Q: An arginine on one of the target's helices lies amid the binding site. What are the two molecules?

A: The target is a CopG family transcriptional regulator from Nitrososphaerota, possibly one domain of it, and the binder is an antibody Fv. Every structure and outcome here is a computed prediction, untested by experiment.

Q: I have these sequences.

Target: MEKDSKIKTRTVSFRIPEDVLHEIEKVAKTKLISTNGLINQILTQYTSWDKYEDRITMFRVPGESLQHILLHLDEVRRGEAVDIIFNIIRDWTLVSKKKFDIFSCLDTLEVYCRMVGVSIEDRVSNGVRSFVIMHNLGQNASILISDLAHKIFWELTRKKIETELTKTTVIAKVTTDF

Starting Fv: VH: EVQLQESGPSLVKPSQTLSLTCSVTGDSMKYLMWSWIRKFPGNKLEYMGYIYYEDHENYHPSLKSRISITRDTSKNQYYLQLNSVTTEDTATYYCARSSLPYWGQGTSVTVSS VL: DIVLTQSPATLSVTPGDSVSLSCRASQSVDGLLHWYQQKSHESPRLLIKYADELESGIPSRFSGSGSGTDFTLSINSVETEDFGMYFCQQANEFPFTFGGGTKLEIK

Modelled complex:
Amino acid sequence: MEKDSKIKTRTVSFRIPEDVLHEIEKVAKTKLISTNGLINQILTQYTSWDKYEDRITMFRVPGESLQHILLHLDEVRRGEAVDIIFNIIRDWTLVSKKKFDIFSCLDTLEVYCRMVGVSIEDRVSNGVRSFVIMHNLGQNASILISDLAHKIFWELTRKKIETELTKTTVIAKVTTDF
Amino acid sequence: EVQLQESGPSLVKPSQTLSLTCSVTGDSMKYLMWSWIRKFPGNKLEYMGYIYYEDHENYHPSLKSRISITRDTSKNQYYLQLNSVTTEDTATYYCARSSLPYWGQGTSVTVSS
Amino acid sequence: DIVLTQSPATLSVTPGDSVSLSCRASQSVDGLLHWYQQKSHESPRLLIKYADELESGIPSRFSGSGSGTDFTLSINSVETEDFGMYFCQQANEFPFTFGGGTKLEIK
């Protein structure tokens, strides 16, 4: 992984309310990182996601509540949700990337997954590209994610994919020549 | 059920500003793409532009100098303003939801002296 | 801008005939081309999305095919309610564009 290349930094100064800074220092100590490190994580989160939050109808909900809601989706309602999610991803991709294809869509999905705390890893082995998606939302979430992945690859590449599911993981496999 | 209804003048004089309103029921417009599309005599369709959030409008390049799309989320309405109209702007105007549009009813606008 | 060219401009047919309408893009749009029907005094109606996916509620006599630059809308056994205008559209790259249309009319 070549993410440790030279990163340019600048030193700047801010006034921060003492009670806010004290809380940041406590959190940094609990996490065993520097105050500077925590502040950079917070600013990176903002520039990567939080400034765009209001462009998509997003709500913060407890994961357990969402998991219980997903238990009540039948196959028909799940298909409707997949269509709604796909349309939102399409329109957001067009607004942010100006073009909707498999590459711009996958870029959008990576951002979305990072925002919602869903891990996505992209692997290539023996001519097969695998997307490993990890979450903690239960079997019905895995089924929904799988259905969405099938729709994305079919609509954008005409390729059928294979998925393997657990209650917390979806592995989507496609040939590398898409 | 989402419904879109255009309203505004049916006749506008050349050089004036055309102003249209789209009233939306059954959905909040704050977070989705909302568009204006027009159909000229002779059946040519033109996607005029859209608003996704207030700071993310995009307009057809040929209209960019004289078009504005704005919204009022408290009224669940969005608006088209087209400045300096000519007879070539005579068309049926549609509001529409999404880039794969779900169309409103359409309103006919004639630009004539 | 991506130009979509539809042909023919007019098709005159008898109910029961099968027809094909062509849409050609000035550059590849992959499979991201959509078809609409518009009857007199009505708004356009989505028939086919993403080249070949039939929209819910559209009769199965409609079908679409193609990728890249060449696309076809097919109607098997035209019915009287099928007469009207047909448009293709791309919405994968802004500015989104439409074809000039094909008029399907009774012979």
């Amino acid at each position: 992984m070549e993410k440790d290349s030279k990163i340019k930094t600048r030193t700047v100064s801010f006034r921060i309310p003492e009670d806010v800074l004290h809380e940041i220092e406590k959190v940094a100590k609990t996490k065993l990182i520097s105050t500077n490190g925590l502040i950079n994580q917070i600013l990176t989160q903002y520039t990567s996601w939080d400034k765009y939050e209001d462009r998509i109808t997003m709500f913060r909900v407890p994961g357990e509540s969402l998991q219980h809601i997903l238990l009540h989706l039948d196959e028909v309602r799940r298909g409707e949700a997949v269509d709604i999610i796909f349309n939102i991803i399409r329109d957001w991709t067009l607004v942010s990337k100006k073009k909707f294809d498999i590459f711009s869509c996958l870029d959008t999905l990576e951002v979305y997954c990072r925002m919602v705390g869903v891990s996505i890893e992209d692997r290539v082995s023996n001519g097969v590209r695998s997307f490993v998606i990890m979450h903690n939302l239960g079997q019905n979430a895995s089924i929904l994610i799988s259905d969405l992945a099938h729709k994305i690859f079919w609509e954008l590449t005409r390729k059928k994919i294979e998925t393997e599911l657990t209650k917390t993981t979806v592995i989507a496999k496609v040939t590398t020549d898409f | 059920e989402v419904q879109l209804q255009e309203s505004g003048p049916s006749l506008v004089k050349p050089s004036q500003t055309l102003s249209l309103t789209c009233s939306v029921t059954g959905d909040s417009m704050k977070y989705l793409m909302w568009s204006w599309i027009r159909k000229f005599p002779g059946n040519k369709l033109e996607y005029m532009g859209y608003i996704y959030y207030e700071d993310h409008e995009n307009y057809h390049p040929s209209l960019k100098s004289r078009i504005s799309i704005t919204r009022d989320t408290s009224k669940n309405q969005y608006y088209l303003q087209l400045n300096s109209v000519t007879t070539e702007d005579t068309a049926t105007y549609y509001c529409a939801r999404s880039s794969l549009p779900y169309w409103g009813q359409g309103t006919s606008v004639t630009v004539s002296s | 801008d991506i130009v979509l060219t539809q042909s023919p401009a007019t098709l005159s047919v008898t109910p029961g005939d099968s027809v094909s309408l062509s849409c050609r893009a000035s550059q590849s749009v992959d499979g991201l081309l959509h078809w609409y029907q518009q009857k007199s005094h009505e708004s356009p109606r989505l028939l086919i999305k993403y080249a070949d996916e039939l929209e819910s509620g559209i009769p199965s006599r409609f079908s679409g095919s193609g990728s890249g630059t060449d696309f076809t809308l097919s109607i098997n056994s035209v019915e009287t309610e099928d007469f009207g205008m047909y448009f293709c559209q791309q919405a994968n790259e802004f500015p989104f564009t439409f074809g000039g249309g094909t008029k399907l009319e009774i012979k």

How does the site fit together?

A: The target's Arg90 and neighbouring Asp91 both hydrogen-bond to Ser98 and Ser99 of the heavy chain (HC), and Arg90 also bonds to Tyr50 of the light chain (LC). Numbering is sequential along each chain, and residues without HC or LC are the target's. Each design is compared with the parent, the best so far.

Q: What do HC S98D, S99D and L100W do in CDR-H3?

A: Predicted binding is far weaker, with no reliable pose. Both serines that bond to Arg90 and Asp91 are gone. Aspartates might suit the arginine but repel Asp91, and tryptophan may crowd a spot where leucine only grazed Arg90. The starting design remains the parent.

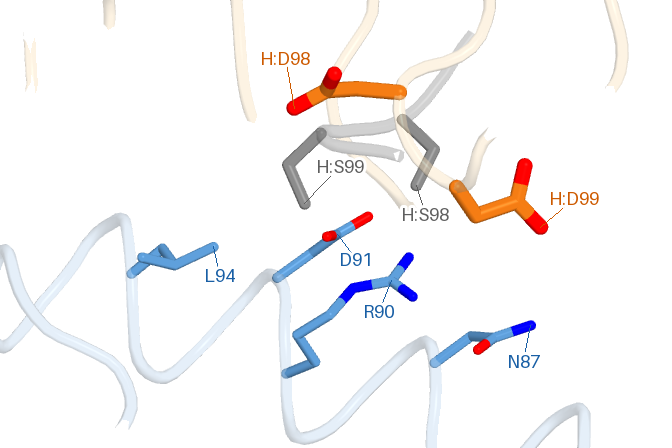
HC S98D and S99D overlaid on the parent's pose near Arg90 and Asp91, with old side chains gray, new ones orange and target residues blue. In every panel, a dashed line is a polar contact in that particular model; the text goes by what most predictions agree on, which may be fewer bonds.

Q: And LC E53Q, in CDR-L2?

A: It makes predicted binding far weaker and is dropped. LC Glu53 forms a salt bridge with Lys151 while lying near the like-charged Glu155. That bridge may steady this particular parent, but the variant has no dependable pose to confirm it.

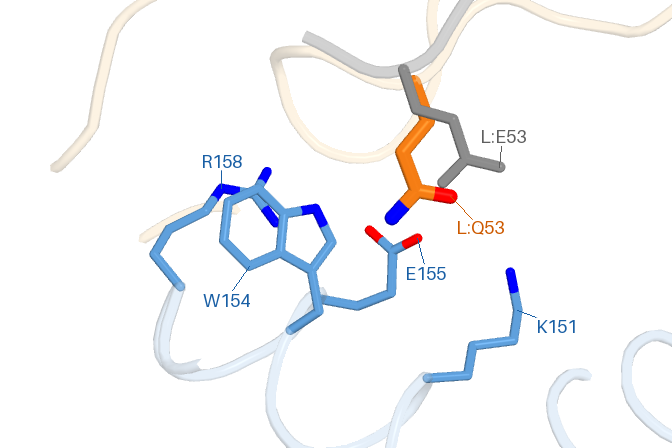
LC E53Q overlaid on the parent's pose near Lys151 and Glu155.

Q: What about HC M33I and H56N with LC G31F?

A: Predicted binding is far stronger, and this becomes the parent. In CDR-L1, where glycine hardly reached Arg158, LC Phe31 lies against Leu156, Thr157 and Arg158. HC Ile33 keeps methionine's contact with Asp91 and adds Val95, while HC Asn56 gives up histidine's hydrogen bond to Arg55. Extra buried surface probably helps, though no substitution can be credited alone.

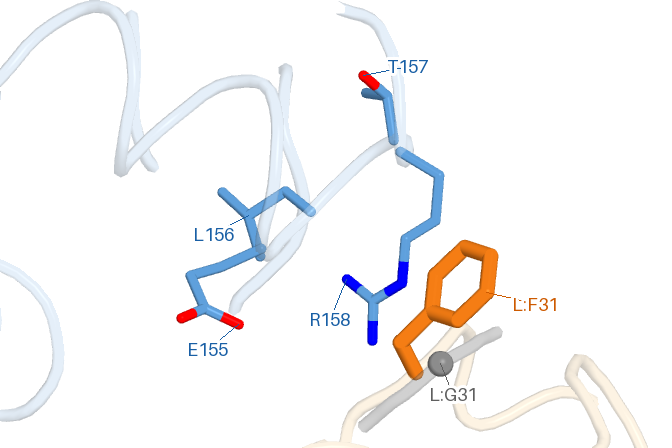
LC G31F beside Leu156, Thr157 and Arg158.

Q: How does HC Y52R fare with LC A51N and E53P?

A: The design is set aside, with far weaker predicted binding and no settled pose. HC Tyr52 rests on Trp92 and Val95, a nonpolar patch that seems ill suited to arginine. In CDR-L2, LC Ala51 only brushes Arg158 and LC Glu53 sits near Glu155, but asparagine and proline could distort that loop.

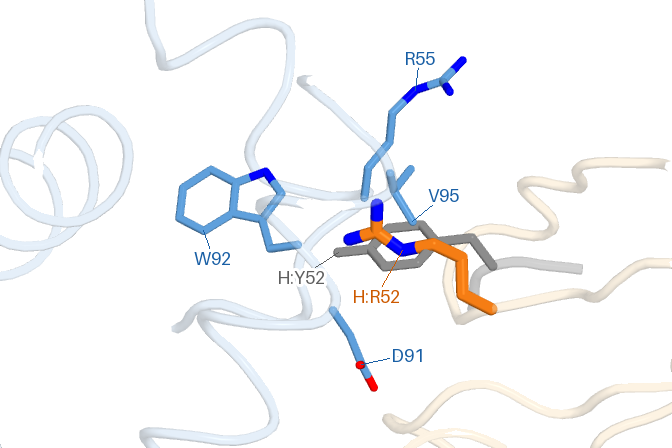
HC Y52R overlaid on the parent's pose near Trp92 and Val95.

Q: And HC N56D with LC F31N and E53Q?

A: Binding is predicted to be weaker, so the parent stays. HC Asp56 gains a salt bridge to Arg55, and LC Gln53 packs against Glu155 and Arg158, this time in an intact pose. LC Asn31 bonds to the Glu155 backbone and keeps Leu156, but loses Thr157 and Arg158. The polar gains may not repay the missing ring.

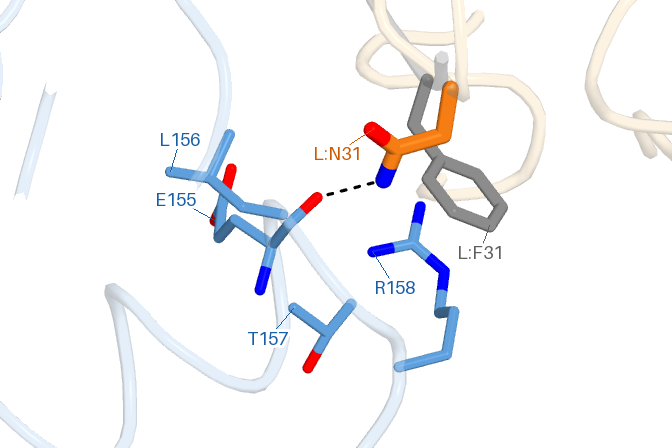
LC F31N among Glu155, Leu156, Thr157 and Arg158.

Q: What follows from HC Y53L with LC F31Q?

A: Weaker predicted binding, and neither is kept. In CDR-H2, HC Leu53 retains tyrosine's contact with Arg55 and adds Ile56. LC Gln31 touches only Arg158, leaving Leu156 and Thr157, which again suggests that this spot favors a broad ring.

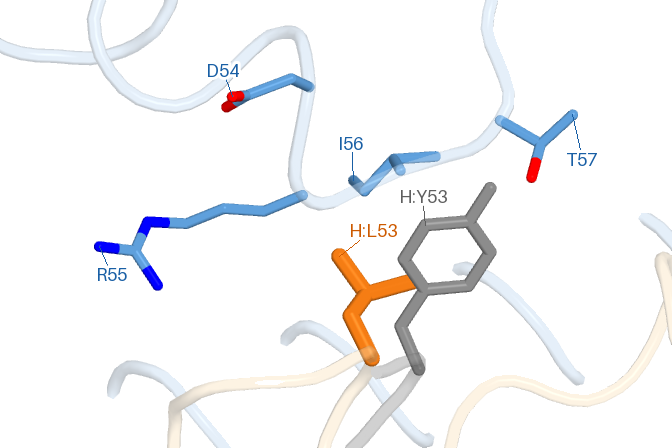
HC Y53L beside Arg55 and Ile56.

Q: What does LC F31Y do alone?

A: Predicted binding gets stronger, making this the parent. Tyrosine covers the same Leu156, Thr157 and Arg158 as phenylalanine. Its hydroxyl may suit a partly exposed edge, but the contacts do not explain the gain.

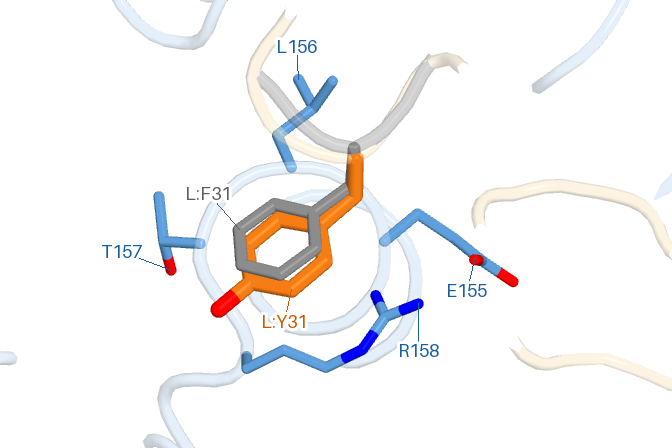
LC F31Y beside Leu156, Thr157 and Arg158.

Q: How about LC E53Q with N92Y?

A: The pair gives weaker predicted binding and is discarded. LC Gln53 removes the like charge beside Glu155. In CDR-L3, LC Tyr92 keeps a bond to Lys99 and the backbone pairing with Phe100, but lacks asparagine's additional bond to the Phe100 backbone. LC Glu93 also loses its salt bridge to Lys99, so disruption along this loop is a plausible cause.

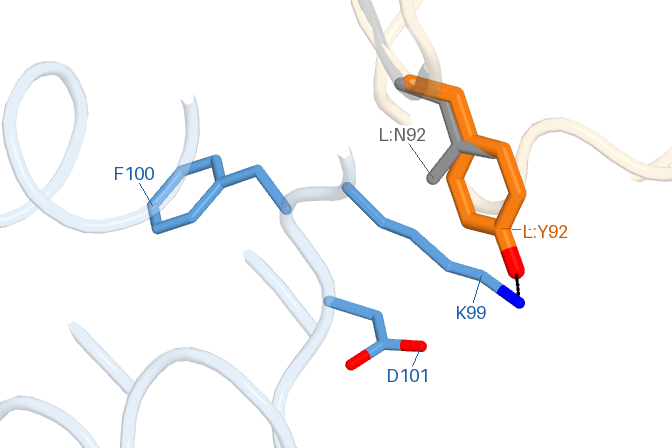
LC N92Y beside Lys99 and Phe100.

Q: And HC I33L, in CDR-H1?

A: Predicted binding is about the same, and isoleucine stays. Leucine still touches Asp91 and bonds to it through its backbone, but leaves Val95. CDR-L3 loses bonds to Lys98 and Lys99, while LC Asp30 no longer sits near the like-charged Asp101. These shifts may cancel.

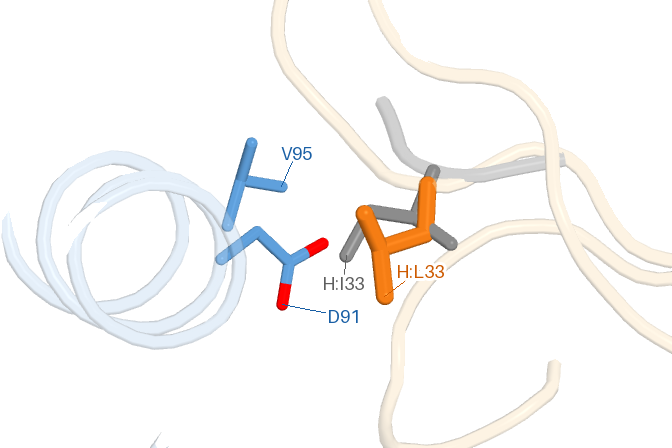
HC I33L beside Asp91 and Val95.

Q: What of HC Y53T with LC Q27Y and F94N?

A: They leave predicted binding essentially unchanged, and the parent stands. HC Thr53 gives up tyrosine's packing on Arg55 and Ile56, and LC position 27 makes no lasting contact either way. LC Asn94 keeps the backbone pairing with Lys98 and adds a bond to the Leu94 backbone, perhaps offsetting the lost packing and a lost Lys99 salt bridge.

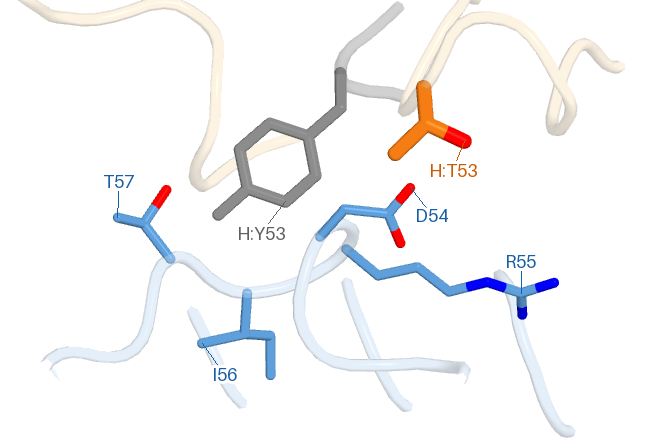
HC Y53T near Asp54, Arg55 and Ile56.

Q: Suppose the substitutions are HC L32E, I33Y and N58D?

A: Predicted binding becomes far weaker, no trustworthy pose emerges, and none is retained. HC Leu32 lies at the edge of Asp91, where glutamate could be repelled, and tyrosine may be too large for HC Ile33's place against Asp91 and Val95. HC Asn58 scarcely meets Lys98. Their separate effects are unknown.

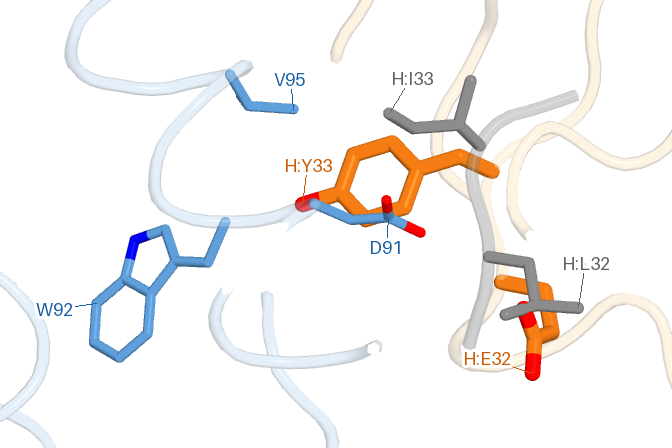
HC L32E and I33Y overlaid on the parent's pose near Asp91 and Val95.

Q: What happens with LC Y50F, in CDR-L2?

A: Predicted binding is weaker, so tyrosine stays. Phenylalanine preserves the packing on Phe86 and Glu155 and the backbone bond to Arg158, but cannot hydrogen-bond to Arg90. Since only a hydroxyl is removed, that bond is the likely difference.

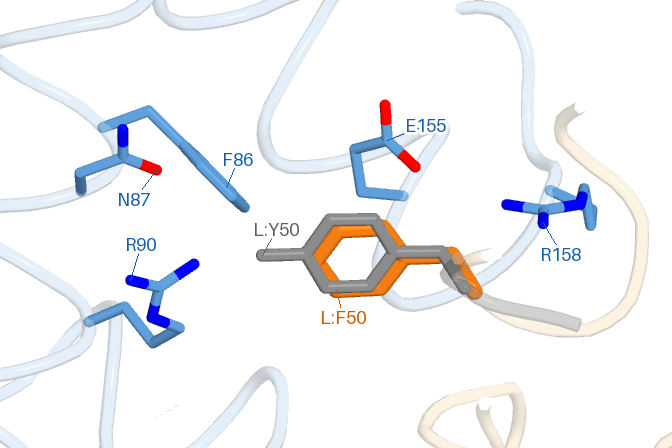
LC Y50F among Phe86, Arg90, Glu155 and Arg158.

Q: And HC Y53Q with LC A91V and F94E?

A: This combination yields weaker predicted binding and is not adopted. HC Gln53 trades Ile56 packing for bonds to the Asp54 and Arg55 backbones. LC Val91, like alanine, only skims Leu94 and Phe100. LC Glu94 gains a salt bridge to Lys98 but the backbone pairing disappears, possibly a poor exchange, since exposed salt bridges often contribute little.

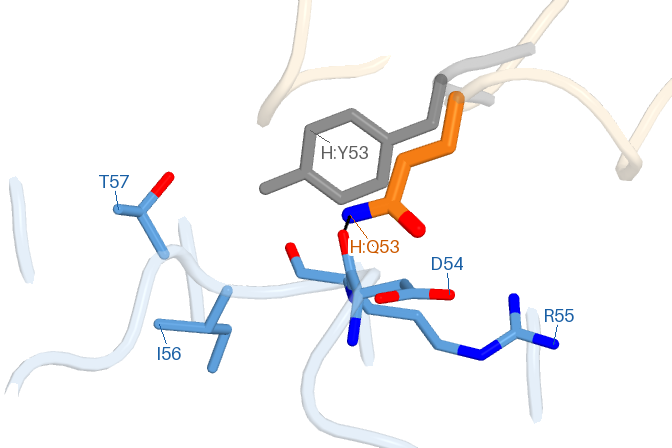
HC Y53Q beside Asp54 and Arg55.

Q: What about HC Y53F with LC E93W and F96W?

A: The prediction is for weaker binding, leaving the parent in place. HC Phe53 still meets Arg55 and Ile56, and LC Trp96 still meets Leu94. LC Trp93 replaces the Lys99 salt bridge with packing, while LC Asn92 loses both bonds to Phe100 and LC Leu32 leaves Leu156. The bulky rings may dislodge CDR-L3.

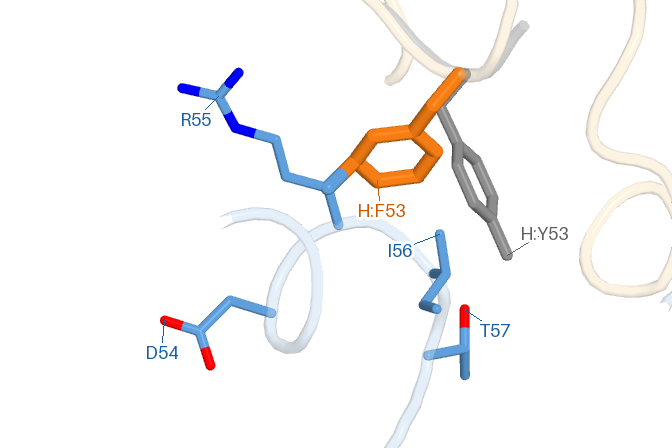
HC Y53F beside Arg55 and Ile56.

Q: And HC Y53Q with LC A91F?

A: Predicted binding is stronger, and both carry forward. LC Phe91 packs against Arg90, which alanine did not reach, and aromatic rings pair well with arginine. HC Gln53 leaves Ile56 but bonds to the Arg55 backbone, and HC Ser98 gains a bond to Asp91. Gln53 also appears in an unsuccessful design, which points toward the ring without isolating it.

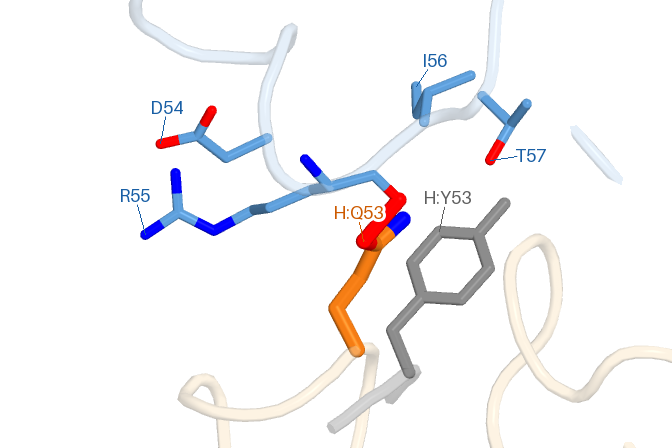
HC Y53Q beside Arg55 and Ile56.

Q: Which design is best overall?

A: That one, carrying HC M33I, Y53Q and H56N with LC G31Y and A91F. Its interface is modelled with confidence, and its predicted binding is far stronger than at the start.

Final Fv: VH: EVQLQESGPSLVKPSQTLSLTCSVTGDSMKYLIWSWIRKFPGNKLEYMGYIYQEDNENYHPSLKSRISITRDTSKNQYYLQLNSVTTEDTATYYCARSSLPYWGQGTSVTVSS VL: DIVLTQSPATLSVTPGDSVSLSCRASQSVDYLLHWYQQKSHESPRLLIKYADELESGIPSRFSGSGSGTDFTLSINSVETEDFGMYFCQQFNEFPFTFGGGTKLEIK

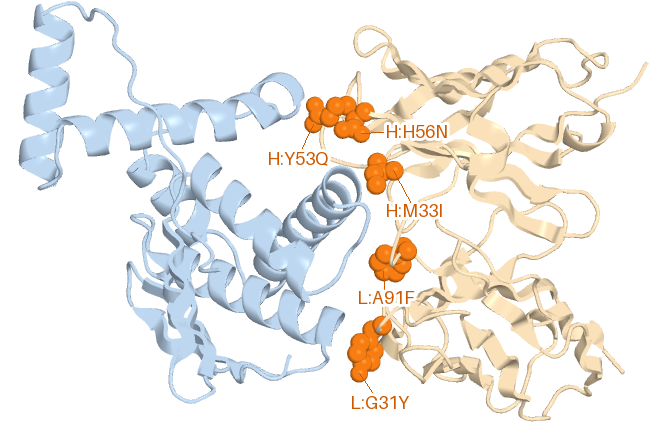
The whole final complex, with the target pale blue, the binder pale orange and side chains that differ from the start as orange spheres.

Q: What does this target want from a binder?

A: The predictions favor surrounding Arg90 and Asp91 with neutral hydrogen-bonding groups: serines at HC 98 and 99 and tyrosine at LC 50, probably helped by a ring at LC 91. Around Val95 they favor an aliphatic side chain at HC 33 and tyrosine at HC 52. The stretch from Leu156 to Arg158 suits an aromatic at LC 31, with tyrosine ahead of phenylalanine. Along Lys98 to Phe100, they favor preserving CDR-L3's backbone pairing, with LC Asn92 and Glu93. HC 53 appears more tolerant.

The predictions argue against losing the LC Tyr50 hydroxyl and, less certainly because these changes come in groups, against acids beside Asp91, charge against Val95, polar amides at LC 31 and bulky rings at LC 92, 93 or 96.